# Designing a minibinder against Actinokineospora ESAT-6

The target is the type VII secretion system (Wss) protein ESAT-6 from Actinokineospora.

Target sequence: MSIQDQAQQLAGLADRLPTGGIQQLNNELQQIGQQVSSLLGQTQSANAVHSILSQAQNVANDLGQLLEQARTEITNAAHHHLSAG

Starting binder sequence: MSIEELRRFVKRMIREMEERIKDKPPDERVELTLEVIKEVLGVLFEVFGGDEEVRKQLLEIFEVVEEIKELLEKMEEESEEEEES

Co-folded model of the target and the binder:
């Protein structure tokens, strides 16, 4: 596999990092929250789970920012390998 | 460690990563970014890996991360072999 093929494969993998997947993850976390409210109502246990879910969504947002940075860094690395040749 | 403590830890790691990658070669910047991504995935997986849809999303990201790391390792090895030959 040539260095050009490898760099192009690297850029393709960067595009597979799922920025849309973070939105799906947040949607799933929100659905879990709705299921918890449906099962437990407005109890102290439900409030504790909602607090955990809120922090998980914040972590998921941080992950989205990291995935965007990784896409940039991977693209730069692919370009670097092509230029070094 | 609670998820709130881990979220604060993740934000600190992101900030430290951004400072450290400024002077790093492109491949090292990618590796540092992917390491933080894997730690964030671990947090979410520990808390919500029991939910099948969340688990699938997290595993897809992890799989792409591992493929990128493997490709970068191959590209580095092949570059070293060409220079030494």
């Amino acid at each position: 596999m040539s260095i050009q093929d490898q760099a192009q494969q690297l850029a393709g993998l960067a595009d597979r990092l799922p920025t849309g997947g973070i939105q799906q993850l947040n949607n799933e976390l929100q659905q879990i929250g709705q299921q918890v409210s449906s099962l437990l109502g407005q109890t102290q246990s439900a409030n504790a789970v909602h607090s955990i879910l809120s922090q998980a969504q914040n972590v998921a947002n941080d992950l989205g920012q990291l995935l965007e940075q990784a896409r940039t860094e991977i693209t730069n690395a692919a370009h670097h390998h092509l230029s070094a040749g | 460690m609670s998820i709130e403590e881990l979220r604060r830890f993740v934000k600190r790691m992101i900030r430290e990563m951004e400072e450290r990658i400024k002077d790093k070669p492109p491949d090292e910047r990618v590796e540092l970014t992917l390491e933080v991504i894997k730690e964030v995935l671990g947090v979410l997986f520990e808390v919500f890996g029991g939910d099948e849809e969340v688990r699938k999303q997290l595993l897809e990201i992890f799989e792409v991360v591992e493929e990128i790391k493997e490709l970068l390792e191959k590209m580095e090895e092949e570059s070293e072999e060409e220079e030494e030959s």

Nothing here is measured in the laboratory: all structures and binding effects are computational predictions.

## The helical faces

The binder's V64, in helix 3, rests against target R16 and L17, while its L6 and E18 make no lasting contact. If L6S/E18S/V64I were the only difference from the starting design, would predicted binding remain the same?

No, it would increase, and this variant becomes the template, the best design so far and the base for further edits. I64 keeps the same partners and both serines stay off the target. Isoleucine's extra carbon may fill the space better, but the three edits cannot be separated.

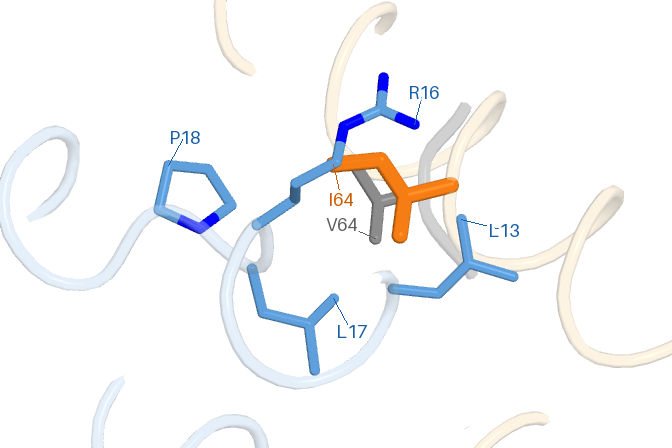
V64I beside target R16 and L17, with the old side chain gray, the new one orange and target residues blue. In every panel, a dashed line is a polar contact in that particular model; the text follows the consensus of the predictions, so the two can differ.

In helix 1, binder I3 lies against target I52 and Q55. How does I3A fare compared with the template?

It fares about equally in the prediction, so the template stays. Alanine reaches both target residues, suggesting that isoleucine's bulk adds little here.

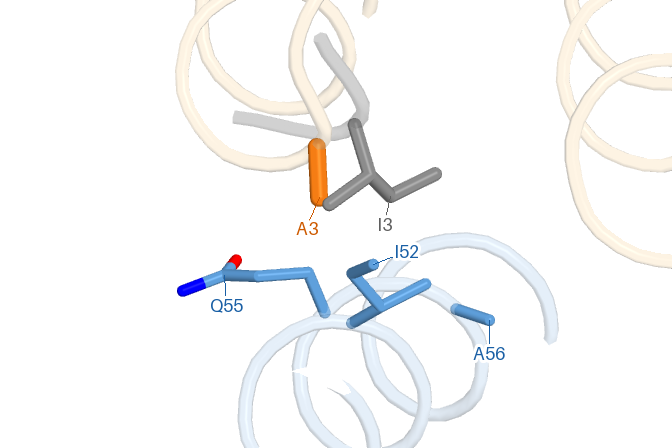
I3A with target I52, Q55 and A56.

Binder E4 grazes target Q55, P26 sits against A77 and H80, and L44 meets V59, A60 and L63. How is E4W/P26A/L44I predicted to bind?

Far more weakly than the template. The model cannot place it reliably, so there are no new contacts to read. Branching close to the backbone at 44 or losing proline's rigid ring could spoil the fit, as could the bulky tryptophan.

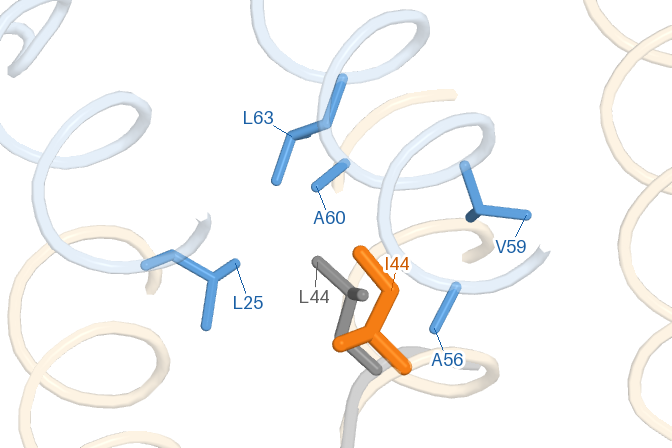
L44I with target V59, A60 and L63.

## Along binder helix 3

The binder's loop residue D51 lies near the like-charged target E28, its Q57 touches Q24, and its M75 contacts Q6 and H81. D51S/Q57F/M75I: keep or toss?

Keep; predicted binding improves, and this is the new template. S51 hydrogen-bonds to target E28, F57 lies across P18, G21 and I22, and I75 adds L10. Less repulsion and more nonpolar burial are both plausible causes; glycine, lacking a side chain, leaves room for a ring.

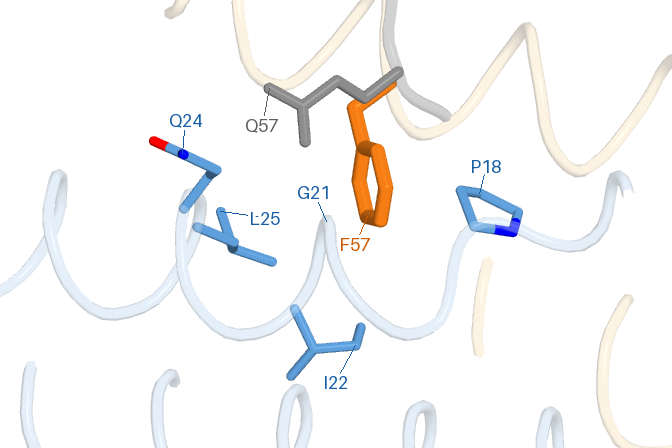
Q57F with target P18, G21, I22 and Q24.

Binder F48 contacts target L29 and A56, E67 touches L13 and forms a salt bridge with R16, and I68 meets L13 and I74. What would you expect F48Y/E67R/I68K to do to binding?

Probably weaken it greatly, so the template stands. No dependable complex emerges. Arginine would face the positive target R16, while lysine and tyrosine would bring polar groups into greasy surroundings. Any of these might be responsible.

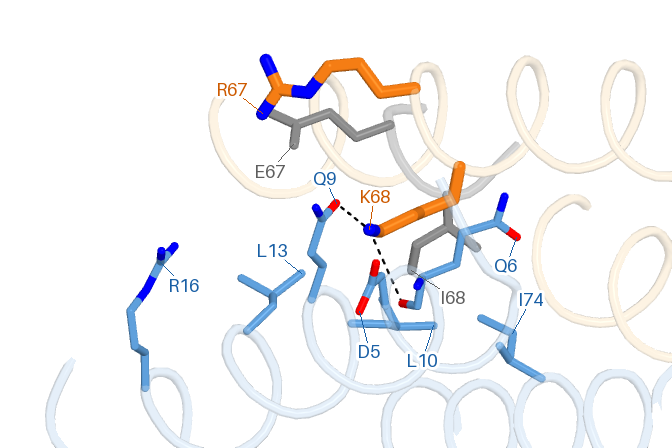
E67R and I68K with target L13, R16 and I74.

Binder S79 has no persistent partner on the target. Would S79E bind any differently from the template?

Yes, more strongly in the model, and it becomes the template. E79 reaches target I3 and hydrogen-bonds to H81, while binder E78 also settles against target I3. This single edit earns the credit, perhaps by helping to anchor the end of the helix.

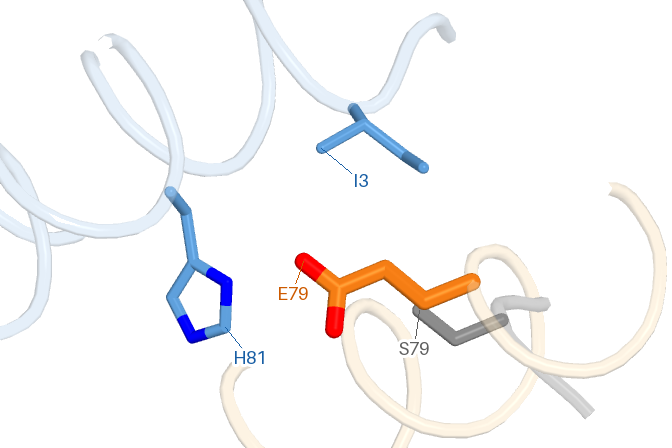
S79E with target I3 and H81.

## The central surface and its rim

Binder V36 rests on target L66, E53 sits near the negative E28, and L72 brushes L10 and H81. With V36A/E53V/L72G, would predicted binding remain the same?

No, it would decrease, and the variant is dropped. A36 still touches target L66 and V53 meets E28 without repulsion, but G72 loses contact. Smaller side chains and a helix loosened by glycine may outweigh any relief of charge.

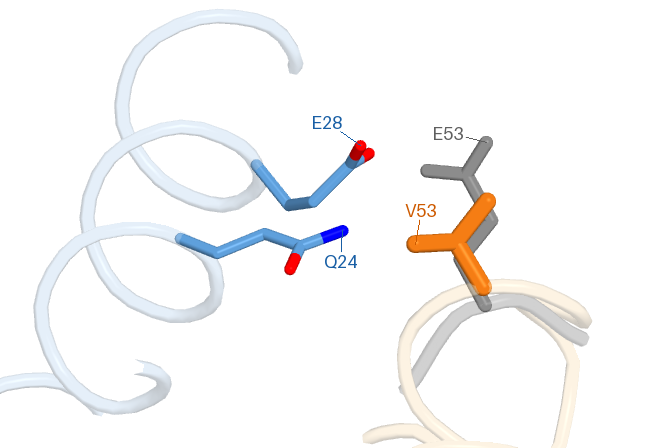
E53V with target Q24 and E28.

Binder I3 contacts target I52 and Q55, P26 contacts A77 and H80, and E53 still neighbors E28. How does I3S/P26K/E53R fare against the template?

It fares far worse in the prediction and is discarded. Arginine might complement target E28, but the binder's placement is too uncertain to tell. This is another steep loss involving binder P26, which casts suspicion on replacing it without isolating the cause.

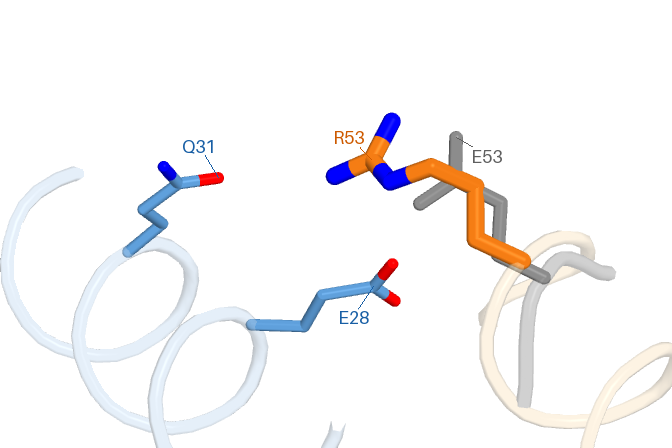
E53R with target E28 and Q31.

Binder V30, in helix 2, nestles against target E73 and I74. How is V30Y expected to bind?

Much more weakly than the template, so valine stays. The model finds no trustworthy arrangement for the pair. This one edit is responsible, most likely because a large ring cannot fit the space valine occupies.

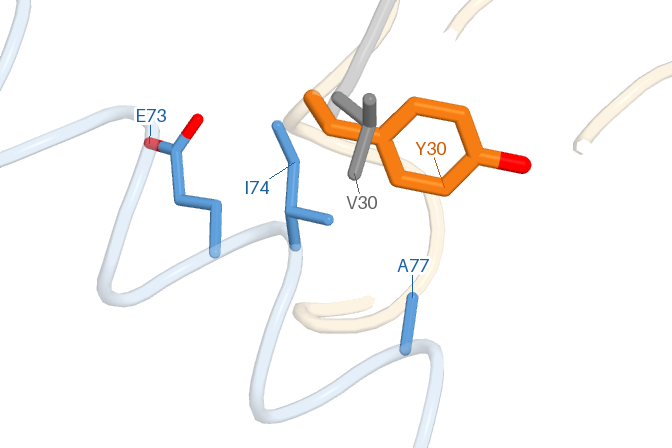
V30Y with target E73, I74 and A77.

Binder R7 touches target N58 and V59 and pairs with D62. Binder L34 skims A70, and I68 contacts L13 and I74. R7E/L34N/I68P: keep or toss?

Either; predicted binding is about the same, and the template is retained. E7 trades the salt bridge for a hydrogen bond to target N58, N34 stays marginal, and P68 meets L10 and L13. New contacts may offset lost ones, though they do not explain why a mid-helix proline is tolerated.

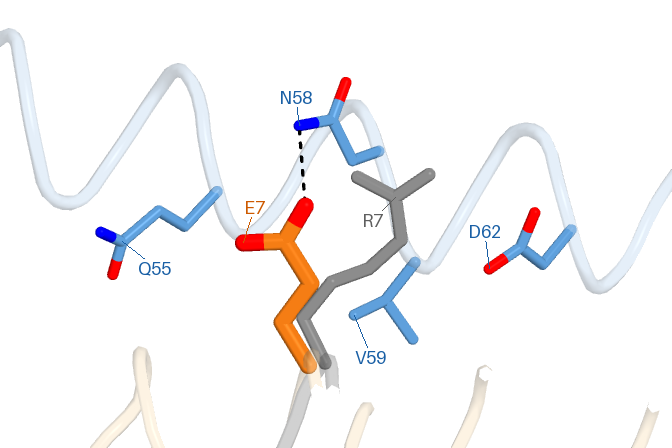
R7E with target Q55, N58, V59 and D62.

Binder T33 lies against target Q69 and A70, L71 against Q6, Q9 and L10, and E78 against target I3. What would you expect of T33V/L71S/E78L?

Probably stronger binding, and all three edits enter the template. V33 and L78 keep their predecessors' partners. S71 only grazes the target, while binder L72 now rests on L10. Nonpolar side chains may suit target A70 and I3 better, though no edit is tested alone.

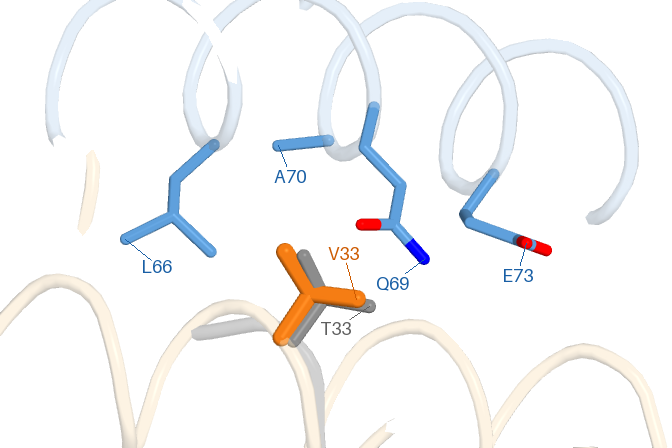
T33V with target L66, Q69, A70 and E73.

Binder I37 contacts target L66 and L67, while V47 brushes A56 and E60 brushes P18. Would I37Y/V47M/E60Q bind any differently?

Yes, far more weakly in the model, so it is set aside. Y37 adds target L63, M47 meets A56 and V59, and Q60 loses touch. However, binder R7 loses target V59 and binder I61 loses L67. The larger side chains may wedge the helices apart.

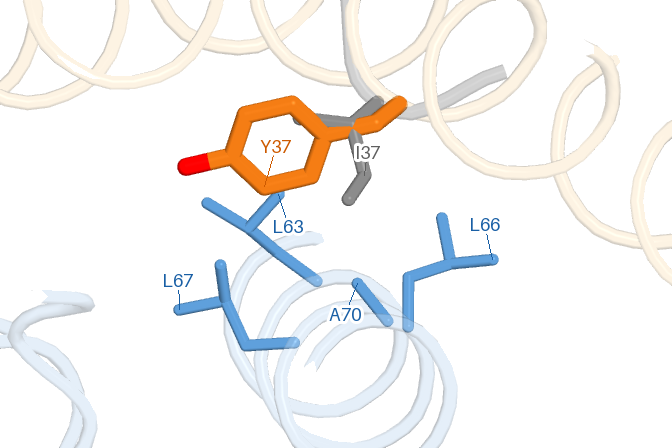
I37Y with target L63, L66, L67 and A70.

## Around the ends of the target chain

Binder K74 leans on target Q6. If K74R were the only change, would predicted binding remain the same?

Yes, essentially, and the template keeps lysine. Arginine makes the same contact, as seems reasonable for another long, positive side chain.

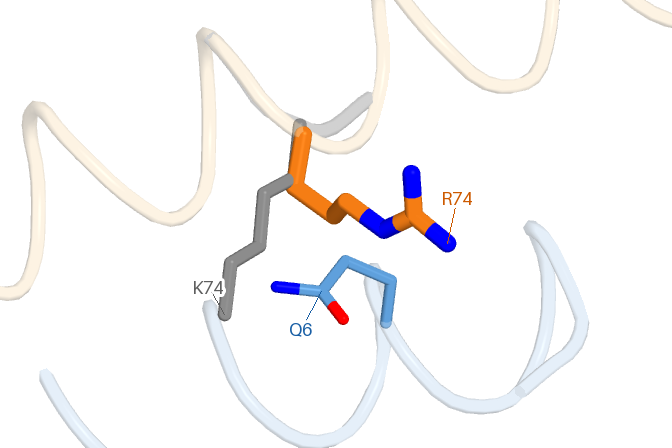
K74R with target Q6.

Binder K11 is at the fringe of target D62, D27 touches and hydrogen-bonds to H81, and S51 now only grazes E28. How does K11H/D27L/S51N fare?

It fares worse in the prediction and is not kept. H11 gains a hydrogen bond to target D62 and N51 brushes I32. L27 still touches target H81 but cannot hydrogen-bond through its side chain, a possible source of the loss.

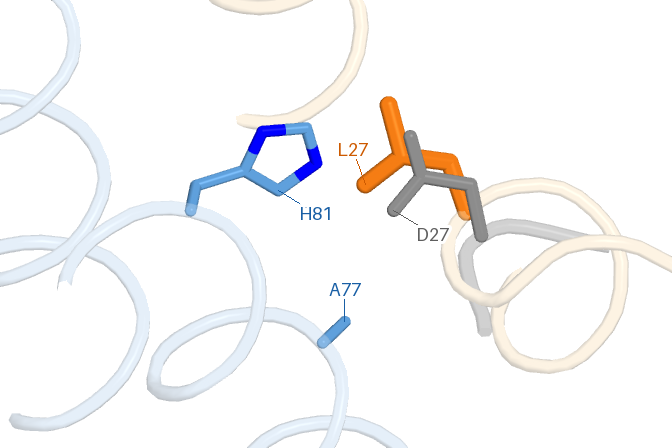
D27L with target A77 and H81.

Binder E4 contacts target Q55, E79 hydrogen-bonds to H81, and E82 touches target I3. How is E4D/E79H/E82K predicted to bind?

About as well as the template, which stays. D4 hydrogen-bonds to target Q55, H79 to H81 and K82 to the backbone of G85. H79 also touches target I3. These edge positions appear to accept several polar side chains.

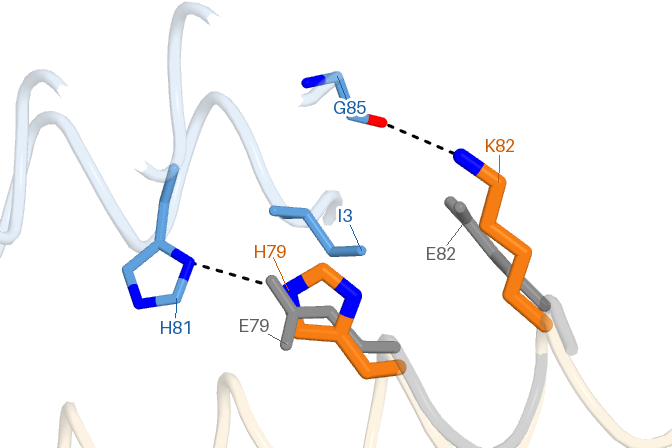
E79H and E82K with target I3, H81 and G85.

Binder V10 rests on target D62, E67 touches L13 and pairs with R16, and E79 bonds to H81. V10I/E67D/E79D: keep or toss?

Either; predicted binding hardly moves, and the template is unchanged. D67 preserves the salt bridge, while I10 and D79 make only glancing contacts. The bond from binder position 79 to target H81 therefore seems dispensable in this setting, and the earlier gain may owe something to other effects.

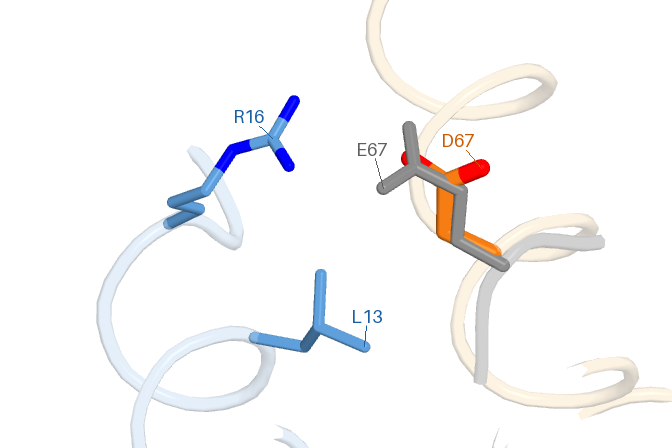
E67D with target L13 and R16.

Binder M17 contacts target L66, I68 contacts L13 and I74, and K74 contacts Q6. What would you expect M17K/I68M/K74R to do?

Probably weaken binding, so the template holds. K17 leaves the target, M68 adds L17, and R74 keeps Q6. Since K74R alone is neutral, suspicion falls on the other two, particularly the loss of nonpolar cover over target L66.

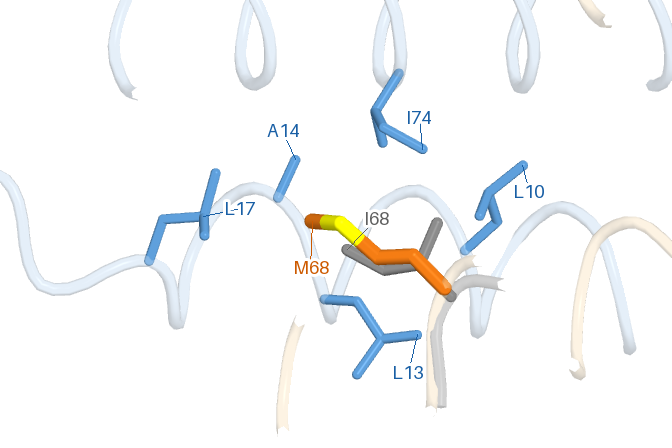
I68M with target L10, L13, L17 and I74.

Binder I3 meets target I52 and Q55, D27 bonds to H81, and S71 skims Q6, L10 and L13. Would I3T/D27Y/S71H bind any differently?

Yes, it is predicted to bind far more weakly, and is rejected. T3 loses target I52. Y27 keeps a hydrogen bond to H81 and adds A77, while H71 bonds to Q6 and contacts Q9, L10 and L13. The contacts explain little of so large a drop, though crowding by two new rings is possible.

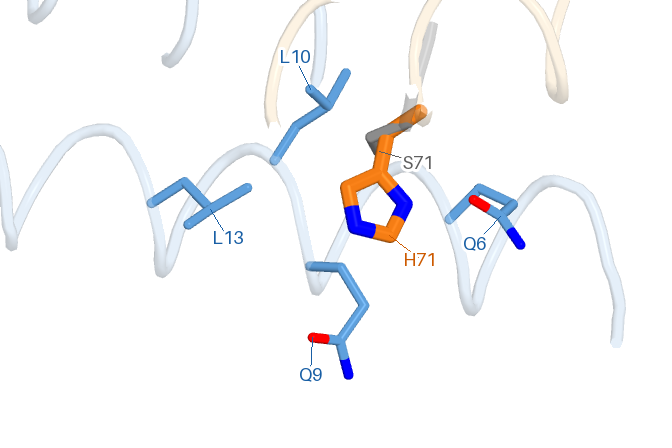
S71H with target Q6, Q9, L10 and L13.

## What the target wants from a binder

The best design carries L6S/E18S/T33V/D51S/Q57F/V64I/L71S/M75I/E78L/S79E. Its predicted binding is far better than the starting design's, and its interface is modelled with confidence.

Final binder sequence: MSIEESRRFVKRMIREMSERIKDKPPDERVELVLEVIKEVLGVLFEVFGGSEEVRKFLLEIFEIVEEIKESLEKIEELEEEEEES

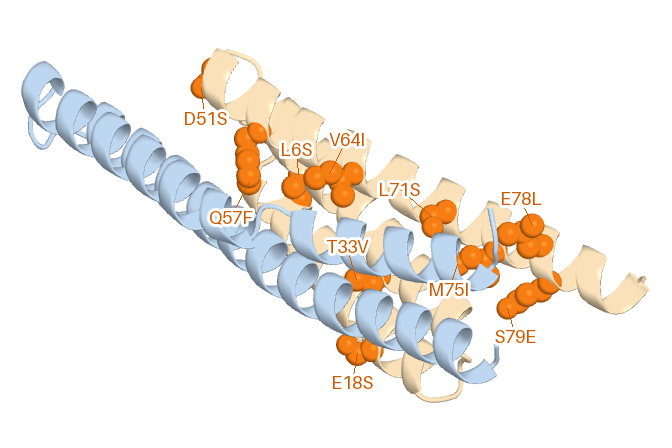
The whole final complex, target pale blue and binder pale orange, with side chains that differ from the start as orange spheres.

The predictions favor a closely fitted nonpolar center. Binder V30, V33, V36, I37, V40 and L44 follow the target helix from I74 to V59, with binder I14 and M17 helping to cover target L66. Binder F48 and F57 supply rings against target L29 and the P18/G21/I22 patch, while I61, I64, I68 and L72 continue the nonpolar surface toward target L10.

At the rim, the predictions favor an acid at binder 67 facing target R16, a small hydrogen-bonding residue at binder 27 facing H81, and an uncharged serine at binder 51 near E28. Near target I3 and H81, they favor leucine at binder 78 and a polar residue such as glutamate at 79. Binder 74 accepts lysine or arginine, and binder 3 can shrink to alanine.

The clearest thing to avoid is a bulky ring at binder 30. Tyrosine at binder 37, replacement of P26, and lysine at 17 or 68 also accompany predicted losses, although only in combination with other edits. Extra contacts are no guarantee: the predictions favor side chains that fit the available space.